# Substitutions in an antibody Fv against a DUF305 domain-containing protein

The target was a DUF305 domain-containing protein from Actinomycetota.

Target sequence: MASHLAGNPSAMLAVIADHLERYHEQIGDMVPHYQHDDQGDMINALVEAERSLRTAARLVRKASKTATPRH

Starting Fv, with heavy (HC) and light (LC) chains each numbered sequentially: VH: EVQLVESGGGVVQPGGSLRLSCAASGFTFSSYNMHWVRQAPGKGLEWVSVILGGSGDTYYADSVKGRFSISRDDSKNSLYLQMNSLRTEDTALYYCAKGQLHRDSELHQWYTYIDVWGQGTTVTVSS VL: QSVLTQPPSASGTPGQRVTISCSGSSSNIEDAGANWYQQLPGTAPKLLIYSNNKRPSGVPDRFSGSKSGTSASLAISGLQSEDEADYYCAAFDGIYRAVFGGGTKLTVL

Here is the predicted structure of the unmutated complex.
């Protein structure tokens, strides 16, 4: 998959954005169902990671659209 | 049922110090990030500081960094704000505020917000 | 200067629909969503809308919120005299720092 996209930055960036979107969903689902208490450090870290991945996905997707060649 | 009650406000001269307290009840205090937010007379809301649940890591607004120190005692369900080197622009009503999280399961997204505020305690810095 | 931008005032007559806009950035409203607080005179702020469009228990359904990109909007339908208050949009920048708009004073004519 990656090798046939090497010369097409728009398509490579779109694939990366798709992975980042999947990763933030996976990280968000790993946050303990709730607010148990002795897990505050882990909860804060995972919520921040989920947000950072979501922001990265948005920016990579934007770059993919900007890099798209026009005919 | 969640209640936050601030105390320790008063009148001080510039350069003085005050320590604010907030007594929390109705929730597992140690699990939540806790904030101080202030409101100068006739003005809007200004975030001051947060202390995280668990780690106890602290973050400050630039306007108070180096002068204010937030702390918590989870065994007493209490939040504190030590205010040093006070200036006239620190005059405000100071609120204790509880952080909260919400999961949107359809969007697979976490949201953060403040869900409960105390009544506030007044700090006046004047010469 | 507030991090989020709101109009300083808004007005309407009883029964009308009023909207209050809020402008932020990618690092706050876009990524973290928007929240709204009502502050009645002489009282603490009260959560009105969280996570863009959710109402806590006890908030009437005539209050609604929305978000588009870096902007948020609060709508009040069926305006009532008791809605006269200051309204603040808010968001988090990351999970640690709350940021606020300058507030909108709503007058019910």
């Amino acid at each position: 998959m990656a090798s046939h996209l090497a010369g097409n930055p728009s398509a490579m960036l779109a694939v990366i954005a798709d992975h980042l979107e999947r990763y933030h969903e996976q990280i968000g689902d790993m946050v303990p169902h709730y607010q148990h208490d002795d897990q505050g450090d882990m909860i804060n870290a995972l919520v921040e990671a989920e947000r950072s991945l979501r922001t990265a996905a948005r920016l990579v997707r934007k770059a993919s659209k900007t890099a798209t060649p026009r005919h | 049922e969640v209640q936050l009650v601030e105390s320790g406000g008063g009148v001080v001269q510039p350069g003085g110090s005050l320590r604010l307290s907030c007594a929390a009840s109705g929730f597992t205090f140690s699990s939540y990030n806790m904030h101080w937010v202030r409101q100068a007379p006739g003005k809007g809301l200004e975030w001051v500081s947060v202390i995280l649940g668990g780690s106890g890591d602290t973050y400050y607004a630039d306007s108070v960094k180096g002068r204010f120190s937030i702390s918590r005692d989870d065994s007493k369900n209490s939040l504190y704000l030590q205010m040093n080197s006070l200036r006239t622009e620190d005059t405000a009503l100071y609120y204790c505020a509880k952080g909260q999280l919400h999961r949107d399961s359809e969007l697979h997204q976490w949201y953060t917000y403040i869900d409960v505020w105390g009544q506030g305690t007044t700090v006046t810095v004047s010469s | 200067q507030s991090v989020l931008t709101q109009p300083p005032s808004a007005s309407g007559t009883p029964g009308q629909r009023v909207t209050i806009s809020c402008s932020g950035s990618s690092s706050n409203i876009e990524d973290a969503g928007a929240n709204w607080y009502q502050q009645l005179p002489g009282t603490a702020p009260k959560l009105l809308i969280y996570s863009n469009n959710k109402r806590p228990s006890g908030v009437p359904d005539r209050f609604s919120g929305s978000k588009s990109g870096t902007s948020a909007s609060l709508a009040i339908s069926g305006l009532q005299s008791e809605d006269e208050a200051d309204y603040y949009c808010a968001a988090f920048d990351g999970i640690y720092r709350a940021v606020f708009g300058g507030g909108t004073k709503l007058t019910v004519l």

All structures and binding outcomes described here were predicted by computer, not measured.

## Round 1: HC p.Leu52Phe and p.Leu101Ile

HC Leu52 in CDR-H2 grazed target Asn44, while HC Leu101 in CDR-H3 rested against target Val47. Predicted affinity decreased, and the starting design remained the baseline. The variant could not be placed reliably on the target, so neither the added bulk nor the altered branching could be singled out.

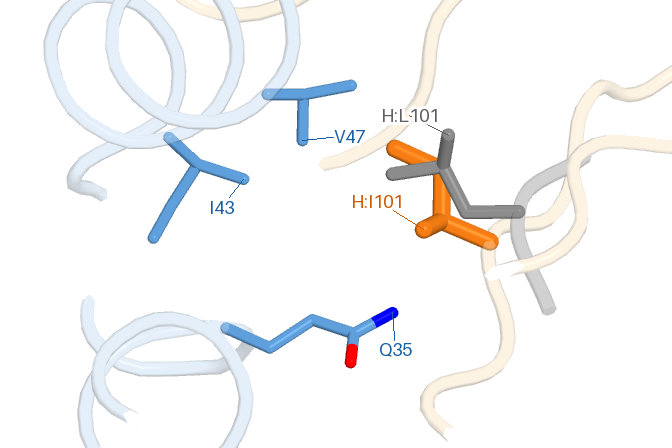
HC p.Leu101Ile beside target Gln35, Ile43 and Val47, with the old side chain gray, the new one orange and target residues blue. Each close-up shows one of several predicted models, with close polar atoms joined by dashes; only those that persist from model to model count as bonds in the text.

## Round 2: HC p.Gly54Phe

HC Gly54 in CDR-H2 lay just within reach of target Gly40 and Asp41. The variant was a poorer predicted binder and was dropped. Its binding geometry was uncertain, but this loop may need glycine's flexibility or lack room for a ring.

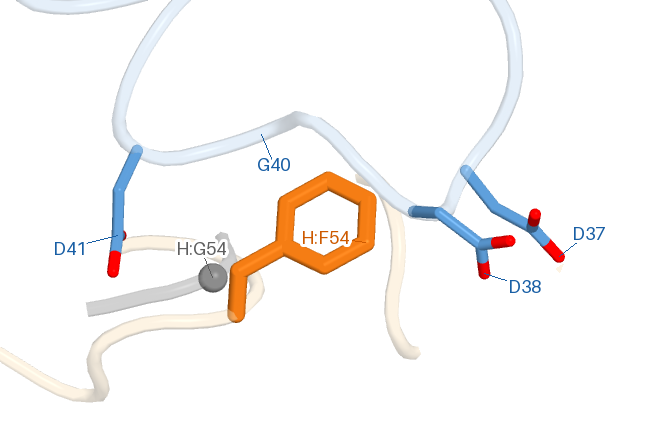
HC p.Gly54Phe near target Asp37, Asp38, Gly40 and Asp41.

## Round 3: HC p.Arg103Lys and LC p.Ser26Lys

HC Arg103 in CDR-H3 lay against target Gly28 and formed a salt bridge with Asp29; LC Ser26 in CDR-L1 brushed target Arg58. Predicted affinity was essentially unchanged, and the baseline stood.

HC Lys103 traded the salt bridge for hydrogen bonds to the target backbone at Asp29 and Met30, while LC Lys26 brought a like charge against target Arg58. Contacts with target Gln39 appeared as others vanished, so gains and losses may have cancelled.

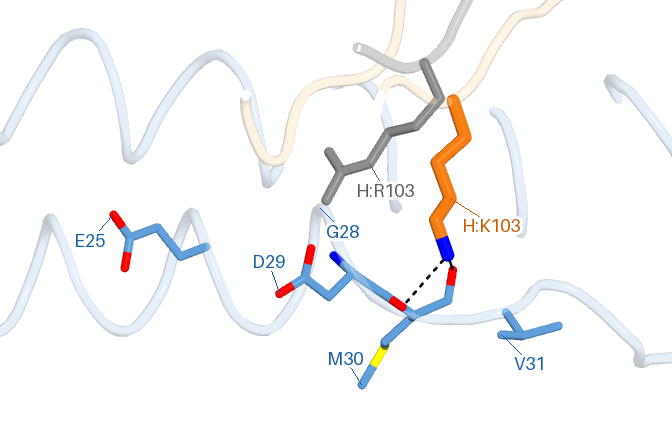
HC p.Arg103Lys with target Gly28, Asp29 and Met30.

## Round 4: HC p.Thr28Lys

HC Thr28 in CDR-H1 had no consistent partner on the target. The substitution made little difference to predicted binding and was not kept. Lysine formed a salt bridge with target Asp38, but such a peripheral ion pair may barely repay the cost of displacing water.

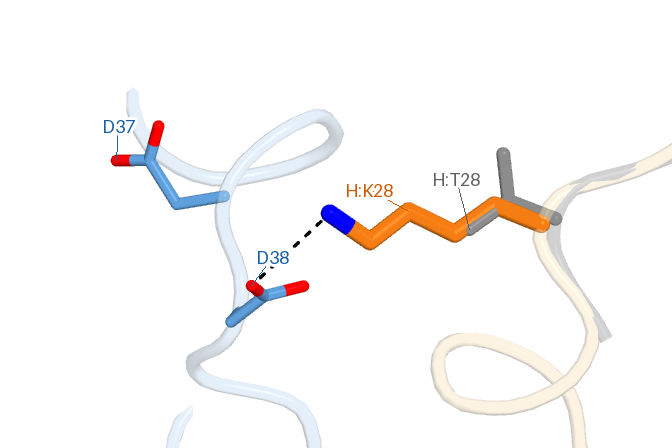
HC p.Thr28Lys near target Asp37 and Asp38.

## Round 5: HC p.Ser31Arg and p.Leu52His

HC Ser31 in CDR-H1 and HC Leu52 made only glancing contact with target Asp37 and Asn44, respectively. Predicted affinity stayed about level, leaving the baseline in place. HC Arg31 formed a salt bridge with target Asp37, while HC His52 remained marginal. Another ion pair at the rim apparently offered little, unless the histidine offset it.

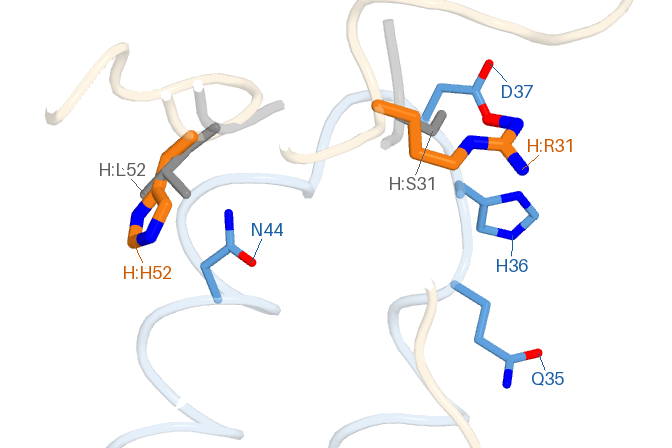
HC p.Ser31Arg and p.Leu52His with target Asp37 and Asn44.

## Round 6: HC p.Asn33Ser and LC p.Phe92Ala

HC Asn33 in CDR-H1 hydrogen-bonded to target Asn44, and LC Phe92 in CDR-L3 skimmed target Arg51. The pair lowered predicted affinity and was discarded. No dependable complex emerged; serine may have been too short for the bond, or removing the ring may have loosened CDR-L3.

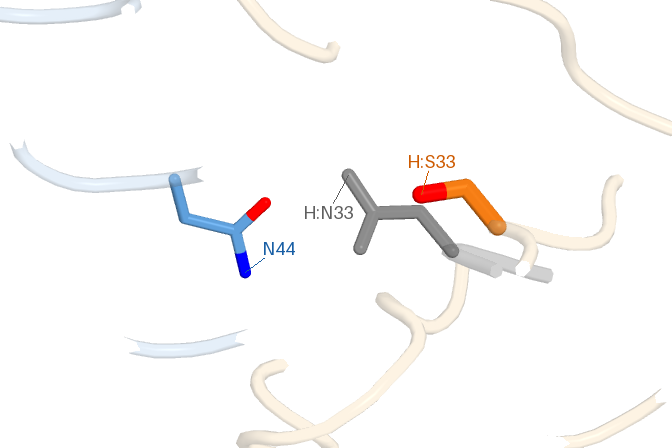
HC p.Asn33Ser beside target Asn44.

## Round 7: HC p.Asn33Ser and p.Leu101Phe

HC Asn33 and Leu101 met target Asn44 and Val47, about a helical turn apart. Replacing both gave a poorer predicted binder, and the baseline held. The new contacts could not be established. Two setbacks involving HC Ser33 cast suspicion on it, although it was never tested alone.

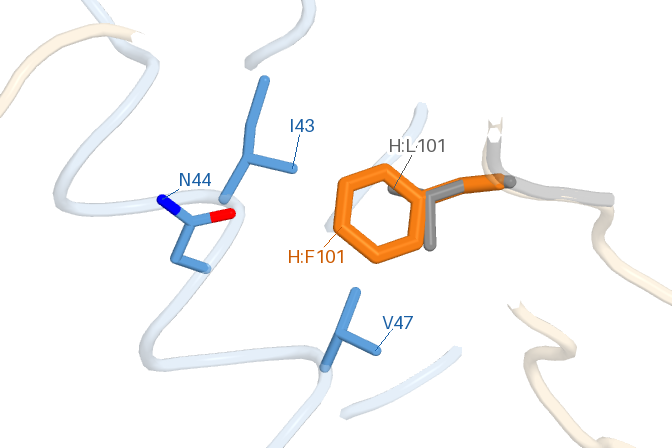
HC p.Leu101Phe with target Ile43, Asn44 and Val47.

## Round 8: LC p.Ala32Phe and p.Ile95Asn

LC Ala32 in CDR-L1 grazed target Arg51, while LC Ile95 in CDR-L3 lay across target Asn44, Val47 and Glu48. Predicted affinity fell, so neither substitution was retained. The model settled on no clear arrangement. Crowding by the ring and a polar amide facing target Val47 were both plausible causes.

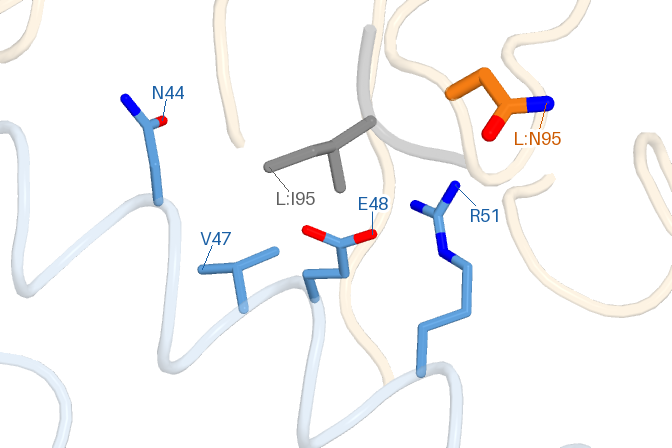
LC p.Ile95Asn, overlaid on the baseline's pose, with target Asn44, Val47, Glu48 and Arg51.

## Round 9: HC p.Ser31Lys

HC Ser31 sat at the fringe of target Asp37. The variant was a comparable predicted binder and did not replace the baseline. Lysine leaned on target Asp38 and made a backbone hydrogen bond with Gln39, while LC Ile95 lost contact with target Asn44. Once more, positive charge near this acidic patch seemed to add little.

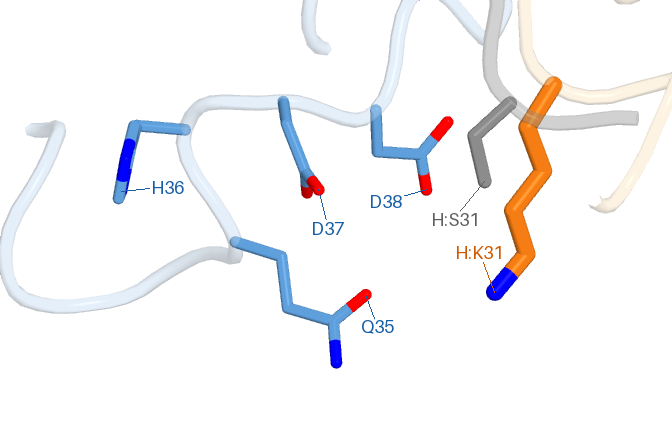
HC p.Ser31Lys near target Gln35, His36, Asp37 and Asp38.

## Round 10: LC p.Asp31Gly and p.Tyr96Ser

LC Asp31 in CDR-L1 formed a salt bridge with target Arg58 and hydrogen bonds with Thr55 and, through its backbone, Arg54. LC Tyr96 in CDR-L3 touched and hydrogen-bonded to target Glu48. Predicted affinity decreased, and both original residues stayed. No trustworthy structure resulted, but shortening these side chains probably removed useful polar interactions.

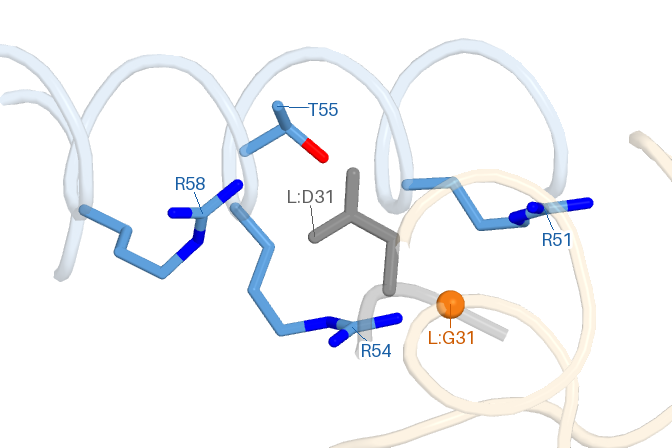
LC p.Asp31Gly with target Arg51, Arg54, Thr55 and Arg58.

## Round 11: HC p.Gly53Pro and p.Gln109Tyr

The backbone of HC Gly53 in CDR-H2 hydrogen-bonded to target Asn44, and HC Gln109 in CDR-H3 rested on target Arg54. Predicted affinity increased, and this variant became the baseline.

Proline gave up that bond and settled against target Gly40. Tyrosine spanned target His24 and Arg54, while neighbouring HC Trp110 gained contacts with target Gly28 and Arg54. A stiffer loop, a broader aromatic surface or both could account for the gain.

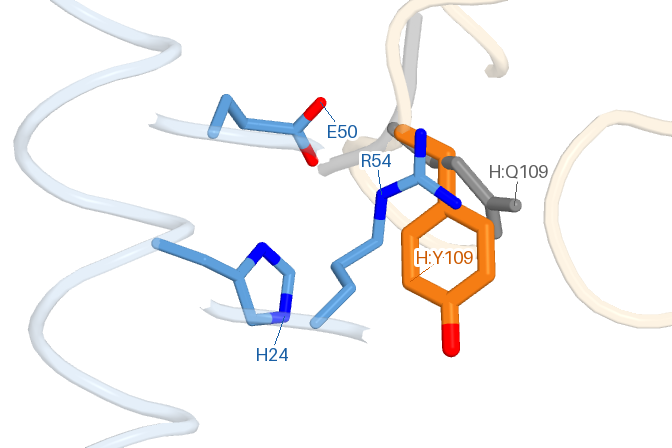
HC p.Gln109Tyr with target His24, Glu50 and Arg54.

## Round 12: LC p.Ala32Gly

LC Ala32 made only slight contact with target Arg51. The variant was a much better predicted binder and was adopted as the baseline.

Glycine itself engaged the target no further. However, two contacts seen in the starting design returned: the salt bridge from LC Glu30 to target Arg58, and the packing of LC Asp31 against target Thr55. Removing the methyl group may have let CDR-L1 seat better, though the contacts only partly explained so large a gain.

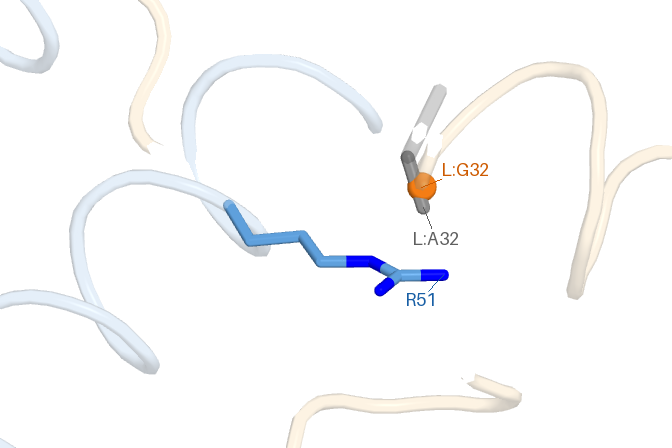
LC p.Ala32Gly beside target Arg51.

## Round 13: HC p.Trp110Phe and LC p.Phe92Leu

HC Trp110 in CDR-H3 covered target Gly28, Val31, Pro32, Val47 and Glu50, and hydrogen-bonded to the Gly28 backbone. The backbone of LC Phe92 by now bonded to target Arg51. Predicted affinity dropped sharply, and the pair was rejected.

HC Phe110 kept much of the packing but lost the bond to target Gly28, and LC Leu92 lost the one to target Arg51. Either loss could have contributed.

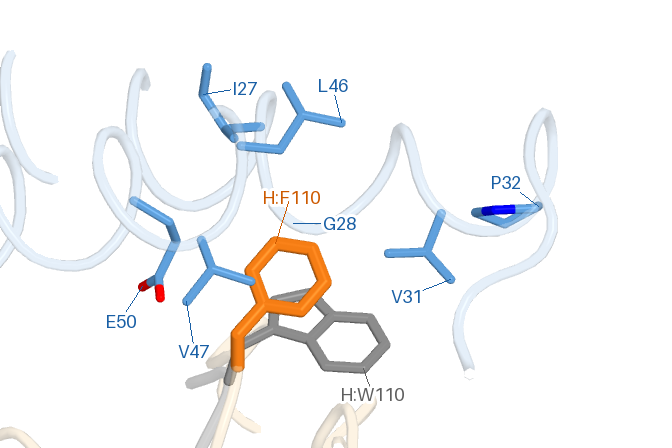
HC p.Trp110Phe among target Ile27, Gly28, Val31, Leu46, Val47 and Glu50.

## Round 14: HC p.Trp110Phe

HC Trp110, which bridged the target helices bearing Gly28 and Val47, was now replaced alone. The result was a much poorer predicted binder, and the baseline was kept.

Phenylalanine preserved the backbone bonds to target Glu50 and Arg54 but lost the Gly28 hydrogen bond and the Pro32 contact. This substitution thus sufficed for a large loss, probably because the smaller ring lacks the indole NH donor.

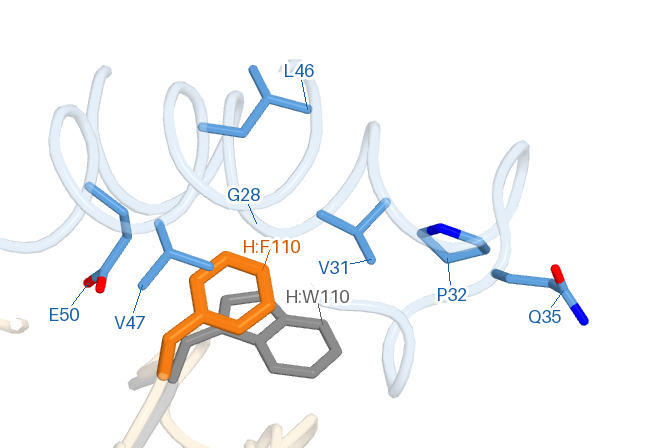
HC p.Trp110Phe with target Gly28, Val31, Pro32, Val47 and Glu50.

## Round 15: HC p.Trp110Gln

HC Trp110 supplied both a broad ring and a hydrogen bond to target Gly28. With glutamine, predicted affinity decreased, though less steeply than with phenylalanine, and tryptophan stayed. Glutamine retained the bond but no longer packed against target Gly28 or Pro32, suggesting that both the donor and the ring mattered.

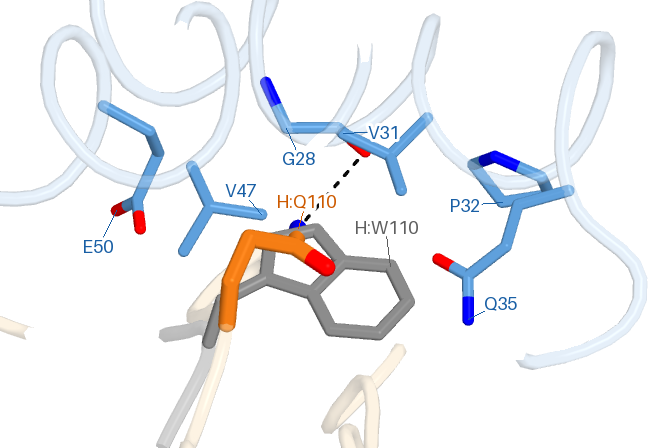
HC p.Trp110Gln with target Gly28, Val31, Pro32, Val47 and Glu50.

## Round 16: HC p.Arg103Phe and p.Trp110Met

HC Arg103 paired with target Asp29 and bonded to the Glu25 backbone, while HC Trp110 bonded to target Gly28. A large decrease in predicted affinity left the baseline unchanged. Both replacements still packed against the target, but neither could make those polar interactions. Nonpolar contact alone appeared insufficient, although each substitution's share was unresolved.

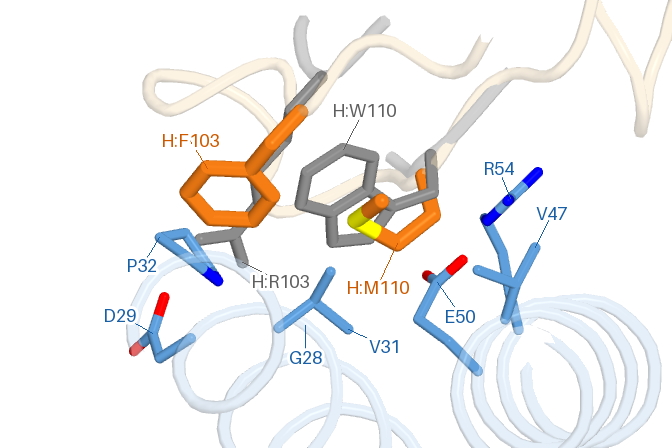
HC p.Arg103Phe and p.Trp110Met with target Gly28, Asp29, Val31, Pro32 and Val47.

## Round 17: HC p.Tyr32Gln and LC p.Ile95Val

HC Tyr32 in CDR-H1 had no lasting target contact, whereas LC Ile95 touched target Asn44, Val47, Glu48 and Arg51. The variant was a better predicted binder, and both substitutions were kept.

Glutamine also stayed clear of the target. Valine retained its predecessor's contacts except target Asn44, and HC Ser31 gained packing against target Asp38. These small shifts did not clearly explain the improvement or assign it to either substitution.

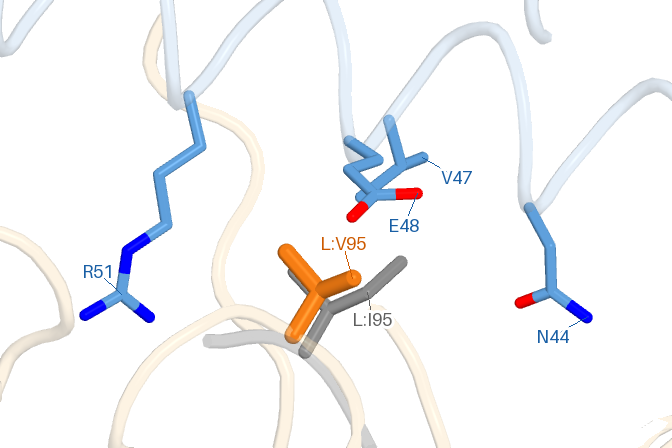
LC p.Ile95Val with target Asn44, Val47, Glu48 and Arg51.

## The final design

The best design combined HC p.Tyr32Gln, p.Gly53Pro and p.Gln109Tyr with LC p.Ala32Gly and p.Ile95Val. It was a far better predicted binder than the starting Fv, with a confidently modelled interface.

Final sequences: VH: EVQLVESGGGVVQPGGSLRLSCAASGFTFSSQNMHWVRQAPGKGLEWVSVILPGSGDTYYADSVKGRFSISRDDSKNSLYLQMNSLRTEDTALYYCAKGQLHRDSELHYWYTYIDVWGQGTTVTVSS VL: QSVLTQPPSASGTPGQRVTISCSGSSSNIEDGGANWYQQLPGTAPKLLIYSNNKRPSGVPDRFSGSKSGTSASLAISGLQSEDEADYYCAAFDGVYRAVFGGGTKLTVL

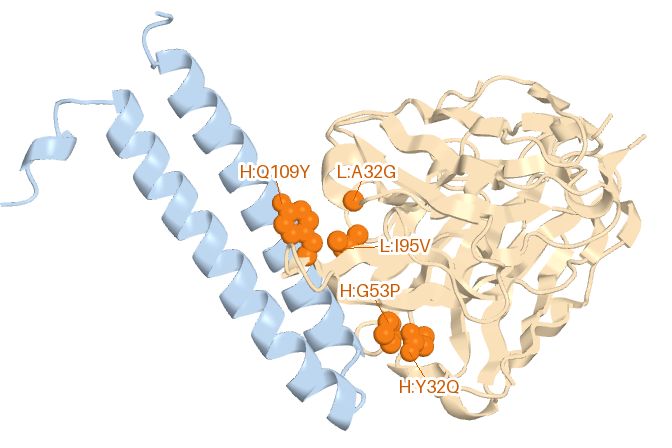
The final complex, with the target pale blue, the binder pale orange and the substituted side chains as orange spheres.

## What the predictions favored

The predictions favored tryptophan at HC 110, spanning two target helices and donating a hydrogen bond to target Gly28. Around it, the preferred design placed aliphatic HC Leu101 and LC Val95 against target Val47, and aromatic HC Tyr109 against target His24 and Arg54.

Polar partners framed this core. HC Arg103 met target Asp29, acidic LC Glu30 and Asp31 met target Arg58, and HC Asn33 and LC Tyr96 hydrogen-bonded to target Asn44 and Glu48, respectively. Loop shape also seemed to count: glycine was favored at LC 32 and HC 54, and proline at HC 53 in combination with HC Tyr109.

The predictions argued against replacing the tryptophan, putting bulk at HC 54 and, on the evidence of paired substitutions, stripping away the polar frame. Extra positive charge near target Asp37 and Asp38 was tolerated but brought no clear increase in predicted affinity.